Target, a DUF6455 domain-containing protein from Paracoccaceae: MIGYSETPLAWGLTRGMARVLGVNLAAAVVEGWLSRKELGHLVDRCEACSQKAACSAWLATAAGGPCPPVFCPNKSALEVLSLRH

Starting antibody Fv: VH: DVQLQESGPSLVKPSQTLSLTCSVTGDSVDHHILSWIRKFPGNRLEYMGFVNLKGKAEYNPSLKSRISITRDTSKNQYYLDLNSVTTEDTATYYCANYLLEYWGQGTLVTVSA VL: DIVLTQSPATLSVTPGNSVSLSCRASQSISNRLHWYQQKSHESPRLLIKYASELDSGIPSRFSGSGSGTDFTLSINSVETEDFGMYFCQQLRTSLFTFGGGTKLEIK

The two are predicted to dock like this:
């Protein structure tokens, strides 16, 4: 499911948000911080998100922050992963 | 809704191993990174550590030589073992998710001769 | 370790009045601070995430503010169900630490 071609924008936003927070999603799955099922849910939440334009704008200006924006539907999941530095 | 429930003995003698179980209902253990926390008499809270989705654990350095946190996906359970206990380990023990958003009800363990 | 200092240790209030509880960190923790309520014989209950985000199902009379080292939990028009212990907790590092607590009691 990772990198599905049917959801390239949602995948890009998901991976972009993870990168700003210093999170490697593939490594997180391998190392036991993210299940494959939950990775799919991250992408699904981005696909269903009504804030994609705000997300893109935030990603364009982010310099690597300690937490995702409040509007992000993946905020809690990404915060778990970001504690792993 | 996910529910967590701690269980185990309420009385442990010094030098023995304290062993507790956290039972999960409403979801599978393979979706949760599980933490243990304890509350001492006098209302001091101490984070003890966690176990991740692959069974890898990290511990509070003050406990590292004595503590083990494990899980069993077939039983939907997580375990805390604390070796060589003293009366200073008397506390209410809680399990919770990694970010401490939802907690079990807690179980009081008294360490006494 | 990041030390969290809560004050006051005890706060007596008449229901209907408003209160503020303080939590101070020994170093900057950005907004990585949670607030919990614990009533007698109950487990801790998450109230506020990341300094200011109200958790789902928590009454709007609770609010949080602050960033860096100084944080405040405010309760507008305290209700009788609000009496109990309040703890802050930092999540800036994976070794979570808690404040010593503030007891909110009826005046």
């Amino acid at each position: 499911m990772i990198g599905y071609s049917e959801t390239p924008l949602a995948w890009g936003l998901t991976r972009g948000m993870a990168r700003v927070l210093g999170v490697n999603l593939a490594a997180a799955v391998v190392e036991g911080w993210l299940s494959r099922k939950e990775l799919g849910h991250l992408v699904d939440r981005c696909e269903a998100c009504s804030q994609k334009a705000a997300c893109s704008a935030w990603l364009a200006t982010a310099a690597g922050g300690p937490c995702p924006p409040v509007f992000c539907p993946n905020k809690s999941a990404l915060e778990v992963l970001s504690l792993r530095h | 809704d996910v529910q967590l429930q701690e269980s185990g003995p309420s009385l442990v003698k010094p030098s023995q191993t304290l062993s507790l179980t956290c039972s999960v209902t409403g979801d599978s253990v393979d979706h949760h990174i599980l933490s243990w926390i304890r509350k001492f008499p006098g209302n001091r809270l101490e984070y003890m550590g966690f176990v991740n989705l692959k069974g890898k654990a990290e511990y509070n350095p003050s406990l590292k030589s004595r503590i083990s946190i494990t899980r069993d996906t077939s039983k939907n359970q997580y375990y805390l073992d604390l070796n060589s206990v003293t009366t200073e380990d008397t506390a209410t023990y809680y399990c919770a998710n990694y970010l401490l958003e939802y907690w079990g009800q807690g179980t009081l363990v008294t360490v006494s001769a | 370790d990041i030390v969290l200092t809560q004050s006051p240790a005890t706060l007596s209030v008449t229901p209907g009045n408003s209160v503020s509880l303080s939590c101070r960190a020994s170093q900057s923790i950005s907004n990585r601070l949670h607030w919990y309520q614990q009533k007698s014989h109950e487990s801790p209950r998450l109230l506020i995430k990341y300094a200011s985000e109200l958790d789902s199902g928590i009454p709007s009379r609770f609010s949080g503010s602050g960033s860096g080292t100084d944080f405040t939990l405010s309760i507008n028009s305290v209700e009788t169900e609000d009496f109990g212990m309040y703890f802050c907790q930092q999540l800036r590092t994976s070794l979570f630490t808690f404040g010593g607590g503030t007891k909110l009691e009826i005046k």

Binder residues are marked HC (heavy chain) or LC (light chain), and unmarked residues belong to the target. Numbering runs sequentially along each chain and follows no antibody scheme. All structures here are computed, so every effect on binding is a prediction, not a measurement.

The site has two main parts. One is the loop from G32 to S35, where HC I33, HC F50, HC N52 and HC L53 surround W33. The other is a helical stretch, where LC Y50 meets E79, HC L99 meets V80, and HC Y98, LC R32 and LC F96 gather around L83. HC E58 forms a salt bridge with R84, and LC R32 also reaches P66.

Each variant is compared with the parent, the best design up to that point.

## Variant 1: HC 33 and 98

What does HC I33N/Y98I do? HC I33, in CDR-H1, rests against W33, and HC Y98, in CDR-H3, against L83.

Result: Predicted binding is weaker, and the parent stays. HC N33 only grazes G32 and W33, while HC I98 meets V80 instead of L83. HC L53 loses touch with W33, although HC K54 gains a hydrogen bond to the V30 backbone. A polar amide is probably a poorer neighbor for the tryptophan ring than isoleucine, but either swap could be responsible.

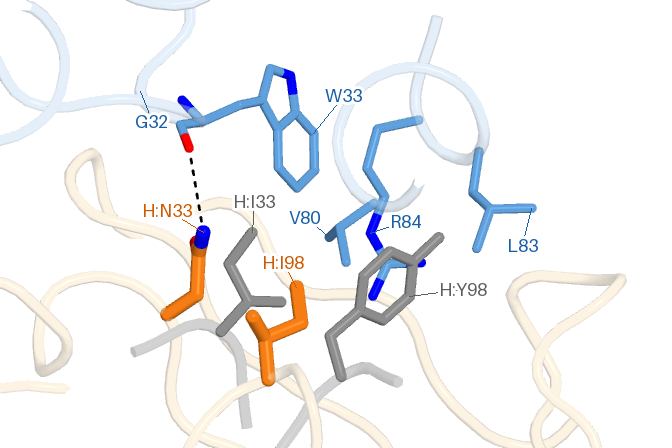
HC I33N/Y98I near G32, W33, V80, L83 and R84, with old side chains gray, new ones orange and target residues blue. Only one of the repeated predictions is pictured each time, with dashes for its possible hydrogen bonds; the discussion ignores those that don't recur across predictions.

## Variant 2: LC 30 and 96

How does LC S30N/F96M fare? LC S30, in CDR-L1, brushes P66, and LC F96, in CDR-L3, lies against L83.

Result: Computed binding is about the same, so neither swap is kept. LC N30 has no lasting contact, and LC M96 only skims L83. Close contact from this ring appears dispensable, perhaps because other side chains also cover L83.

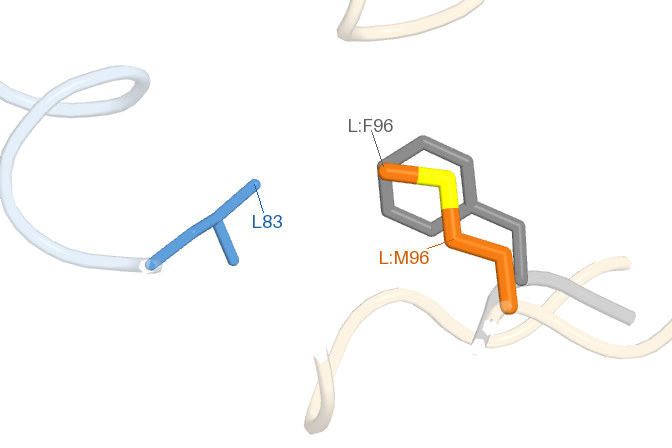
LC F96M beside L83.

## Variant 3: HC 53 and 98

What follows from HC L53D/Y98L? HC L53, in CDR-H2, lies along G32, W33, L34 and S35 and makes a backbone-to-backbone hydrogen bond with G32. HC Y98 touches L83.

Result: The variant comes out far behind in the prediction and is dropped. It has no reliable modeled position on the target, so its contacts cannot be read. Pressing a charged aspartate against a largely nonpolar loop could be costly, since the carboxylate must give up water. Losing the HC Y98 ring may also matter, as it may have in variant 1.

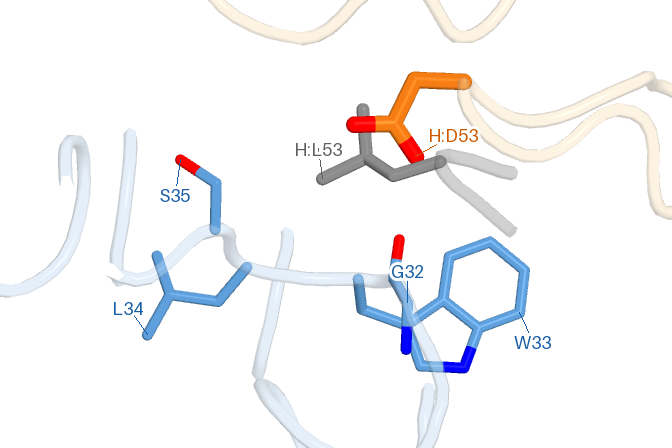
HC L53D with G32, W33, L34 and S35.

## Variant 4: HC 31 and LC 50

What happens with HC H31D and LC Y50F? HC H31, in CDR-H1, has no consistent target contact. LC Y50, in CDR-L2, sits against E79.

Result: Computed binding goes up, and both swaps enter the parent. HC D31 also stays clear of the target, while LC F50 keeps the contact with E79. LC E53 now reaches K75, and HC Y98 leaves L83. Phenylalanine may suit this helix face because it keeps the ring without a hydroxyl to accommodate, though an indirect effect of HC D31 cannot be excluded.

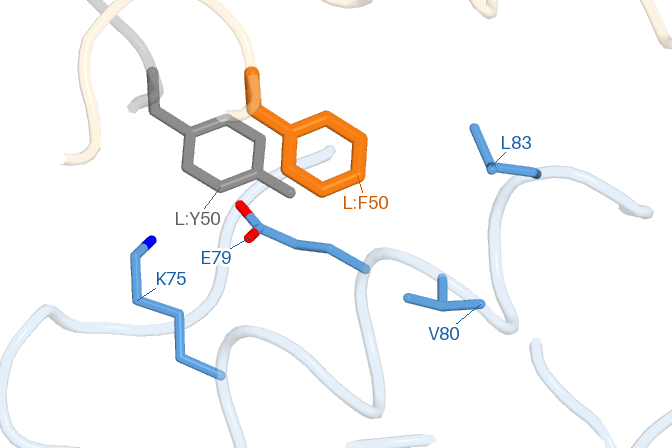
LC Y50F with K75, E79, V80 and L83.

## Variant 5: HC 31 and 53

How does HC D31Y/L53F compare? HC D31 is out of contact. HC L53 bonds to G32 through its backbone and touches G32, L34 and S35.

Result: Predicted binding hardly moves, and the parent is retained. HC Y31 finds no partner, while HC F53 keeps the leucine's contacts and adds W33. HC L99 touches S76, and HC E101 hydrogen-bonds to it but comes near the like-charged E79. Lost are the HC N52 contact with W33, the HC E58 salt bridge and a hydrogen bond from LC R32 to S82. Gains and losses may cancel, and HC 53 seems to have room for a larger hydrophobic group.

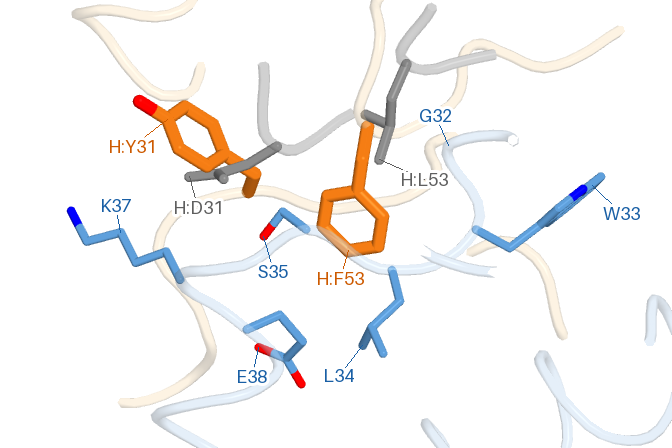
HC D31Y/L53F with the G32 to S35 loop, K37 and E38.

## Variant 6: HC 100

What is the effect of HC L100G? This CDR-H3 leucine makes no sustained contact with the target.

Result: The variant is expected to be a stronger binder and becomes the parent. The glycine does not touch the target either, but HC Y98 gains a hydrogen bond to R84, and LC R32 gains one to the S82 backbone. This lone swap earns the credit, and its effect is presumably indirect. Removing bulk and freeing the backbone may let nearby residues settle against the helix.

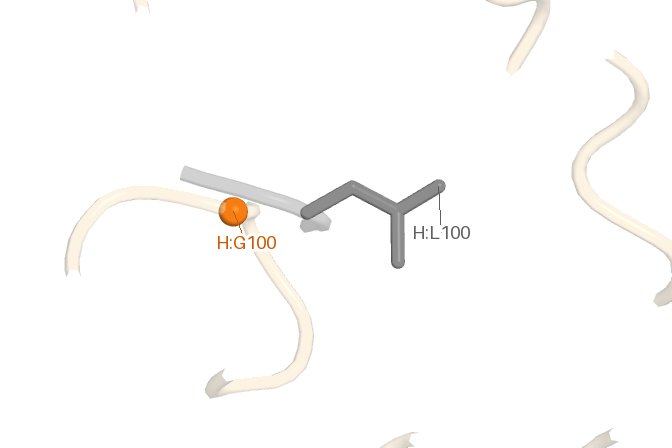
HC L100G, with no target residue near enough to be drawn.

## Variant 7: HC 54 and LC 50

What comes of HC K54S with LC F50L? HC K54, in CDR-H2, leans on G32. In this parent, LC F50 spans E79, V80 and L83.

Result: Computed binding goes down, so the parent stands. HC S54 makes a hydrogen bond to the G32 backbone. LC L50, however, reaches only E79, and LC R32 loses its bond to the S82 backbone. The likeliest cost is that leucine covers less of the helix than a flat ring does, although the swaps are not separated.

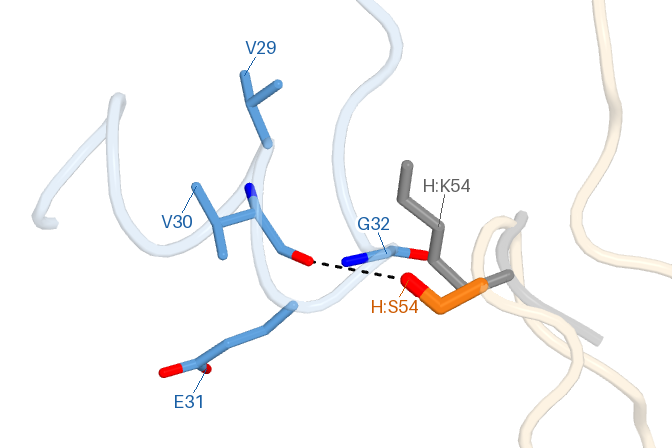
HC K54S with V29, V30, E31 and G32.

## Variant 8: HC 56 and 99

What does HC K56W/L99A bring? HC K56, in CDR-H2, has no regular partner on the target. HC L99, in CDR-H3, presses against V80.

Result: This variant comes out ahead in the prediction, and both swaps are carried forward. HC W56 settles against W33, while HC A99 only brushes V80 and HC Y98 loses its bond to R84. The added contact between two large aromatic side chains is a plausible source of the gain. A smaller residue at HC 99 might also ease the fit of CDR-H3.

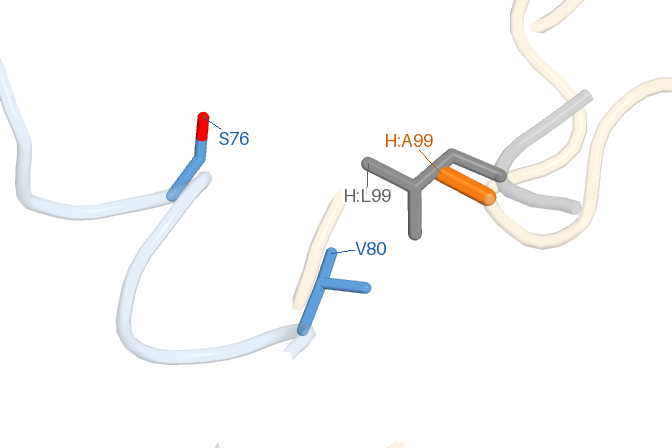
HC L99A near S76 and V80.

## Variant 9: LC 32

How does LC R32Q alone perform? This CDR-L1 arginine hydrogen-bonds to the S82 backbone and lies against L83.

Result: Predicted binding is essentially unchanged, and the arginine stays. LC Q32 holds on to L83 without the bond to S82. That suggests neither the bond nor the positive charge contributes much in this parent.

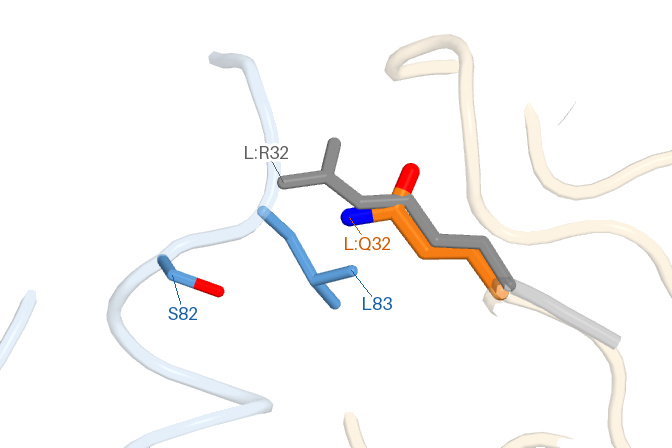
LC R32Q with S82 and L83.

## Variant 10: HC 52 and 54

What happens with HC N52T/K54T? HC N52, in CDR-H2, hydrogen-bonds to the backbones of E31 and G32 and touches G32 and W33. HC K54 touches G32.

Result: The variant is expected to be a weaker binder and is set aside. HC T54 still meets G32, but HC T52 keeps only W33. The HC E58 salt bridge goes, and HC Y98 shifts from V80 to W33 and L83, bonding to the L83 backbone. Threonine is probably too short to stand in for the asparagine amide, which reaches the loop's backbone, though the second swap may share the blame.

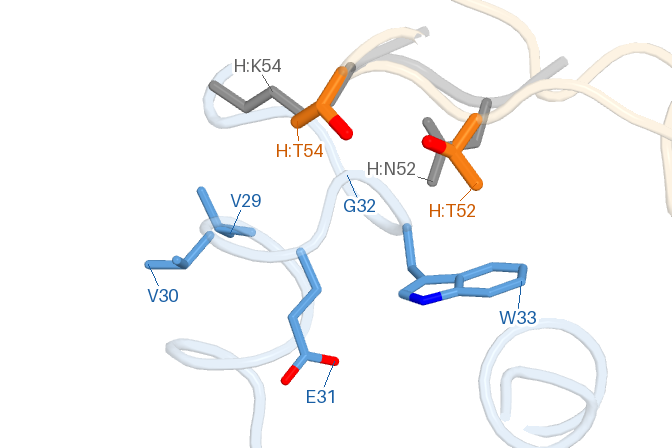
HC N52T/K54T with the stretch from V29 to W33.

## Variant 11: LC 32 and 50

How does LC R32Q/F50H fare? LC R32 bonds to the S82 backbone and touches L83, while LC F50 covers E79 and V80.

Result: Predicted binding is weaker, and the parent carries on. LC Q32 again keeps only L83. LC H50 touches S76 and E79 and hydrogen-bonds to E79, but leaves V80. The framework residue LC K49 loses its hydrogen bond to S76. Since LC R32Q alone makes little difference, the histidine is the likely cause: its new polar bond apparently does not repay the lost hydrophobic cover.

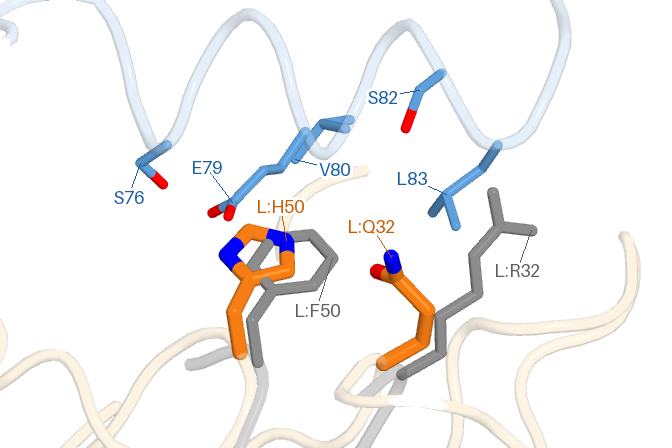
LC R32Q/F50H with S76, E79, V80, S82 and L83.

## Variant 12: LC 91

What is the effect of LC L91N? This CDR-L3 leucine sits against L83.

Result: The variant falls behind in the prediction, so the leucine stays. LC N91 still touches L83, while HC Y98 loses contact with V80. The two side chains are similar in size, which points to polarity as the problem. The L83 side chain offers an amide no hydrogen bonds to replace those it makes with water.

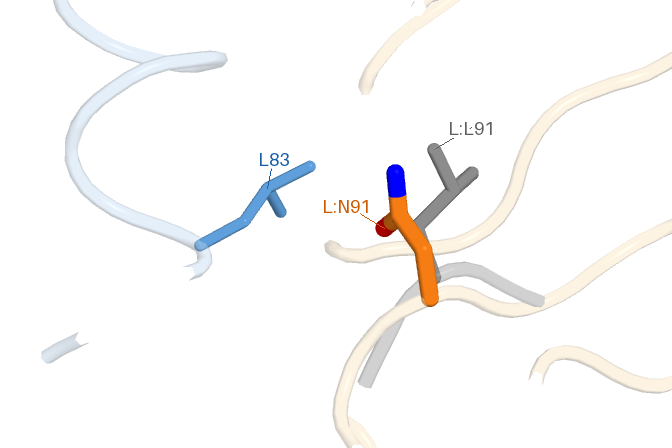
LC L91N beside L83.

## Variant 13: HC 99 and LC 50

What follows from HC A99L with LC F50Y, which restores both starting residues? HC A99 just reaches V80, and LC F50 covers E79 and V80.

Result: Computed binding goes down sharply, and both swaps are discarded. HC L99 presses on V80 again. LC Y50 bonds to the E79 backbone and touches E79 and L83, but not V80, while HC L53 regains W33. These contacts do not explain so large a drop. Its direction agrees with variants 4 and 8, but how much each swap contributes is unknown.

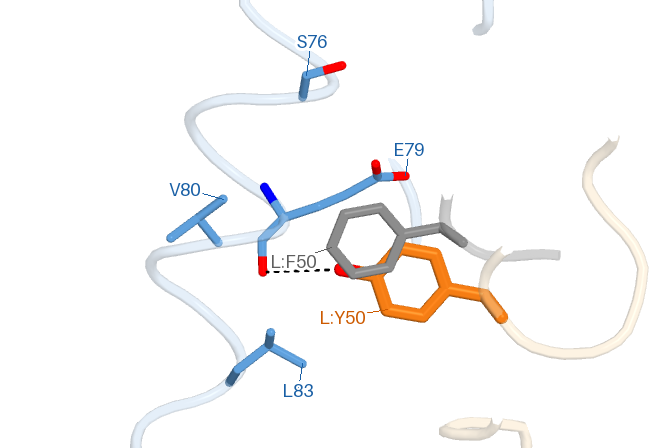
LC F50Y with S76, E79, V80 and L83.

## Variant 14: HC 58 and LC 31

How does HC E58R with LC N31S compare? HC E58, in CDR-H2, forms the salt bridge with R84. LC N31, in CDR-L1, lightly touches E79.

Result: The variant is about level with the parent in the prediction and is not adopted. HC R58 hydrogen-bonds to the backbone of H85, LC S31 drifts out of contact, and LC R32 adds a hydrogen bond to S82. With even a charge reversal tolerated, the salt bridge seems either to be worth little or to be replaceable by the new bonds.

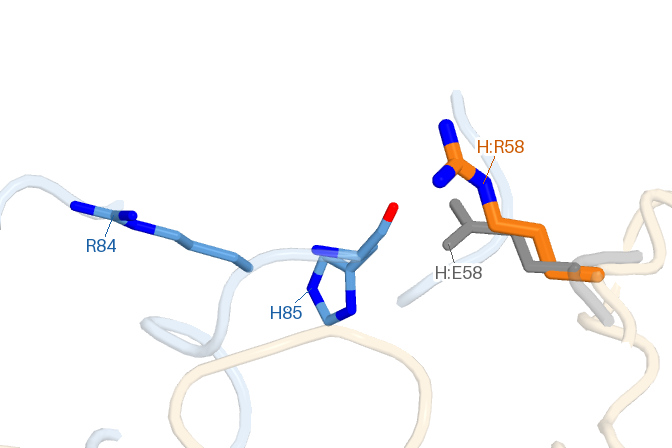
HC E58R with R84 and H85.

## Variant 15: HC 54

What does HC K54H do by itself? The lysine rests against G32.

Result: Computed binding stays about where it was, and the lysine remains. HC H54 hydrogen-bonds to the backbones of V29, V30 and G32 and touches E31 and G32. Those groups may be served nearly as well by water, which would explain why a richer set of contacts brings no clear gain.

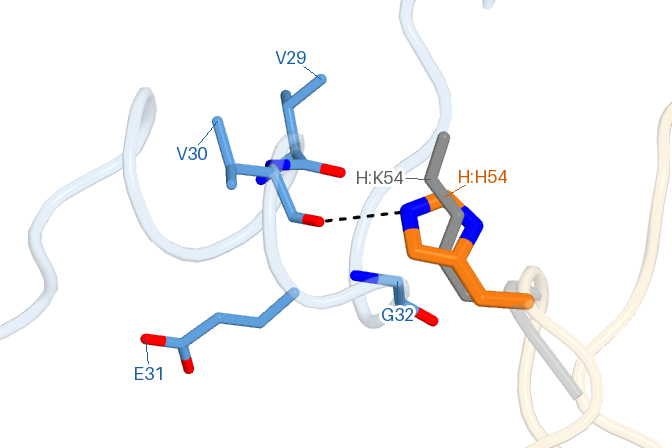
HC K54H with V29, V30, E31 and G32.

## The best design

Variant 8 is the best overall, carrying HC H31D/K56W/L99A/L100G and LC Y50F. Its predicted binding is far stronger than that of the starting design, and its interface is modeled with confidence.

Final sequence: VH: DVQLQESGPSLVKPSQTLSLTCSVTGDSVDDHILSWIRKFPGNRLEYMGFVNLKGWAEYNPSLKSRISITRDTSKNQYYLDLNSVTTEDTATYYCANYAGEYWGQGTLVTVSA VL: DIVLTQSPATLSVTPGNSVSLSCRASQSISNRLHWYQQKSHESPRLLIKFASELDSGIPSRFSGSGSGTDFTLSINSVETEDFGMYFCQQLRTSLFTFGGGTKLEIK

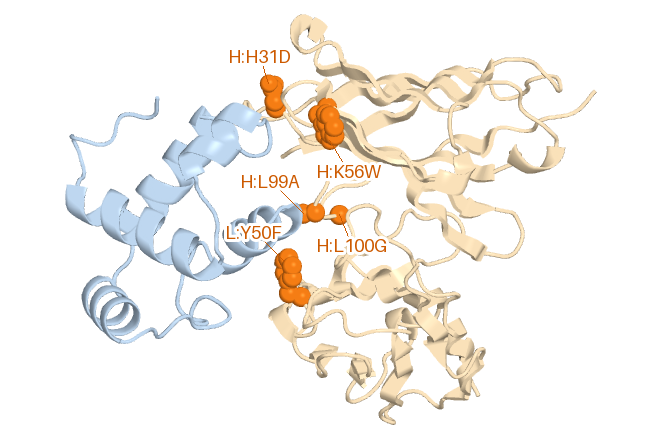
The whole final complex, with the target pale blue, the binder pale orange and side chains that differ from the start as orange spheres.

## What this target wants

At the loop, the predictions favor hydrophobic and aromatic side chains around W33, supplied by HC I33, HC F50 and HC W56. They also favor asparagine at HC 52, bonded to the E31 and G32 backbones, and leucine or phenylalanine at HC 53, whose own backbone pairs with G32.

On the helix, they favor nonpolar cover: LC F50 over E79 and V80, HC Y98 against V80, and LC L91 against L83. Small residues follow in CDR-H3, with alanine at HC 99 and glycine at HC 100. At the edge, LC K49 bonds to S76 and LC E53 forms a salt bridge with K75, though neither is varied here.

The predictions argue against asparagine at LC 91 and against histidine, leucine or tyrosine at LC 50. They also disfavor variants with HC N33, HC T52, HC D53 or an aliphatic residue at HC 98. Of all these, only LC N91 is tested alone. LC 32, LC 96, HC 54 and HC 58 each accept a substitution with little computed change, and an extra hydrogen bond is no guarantee of stronger predicted binding.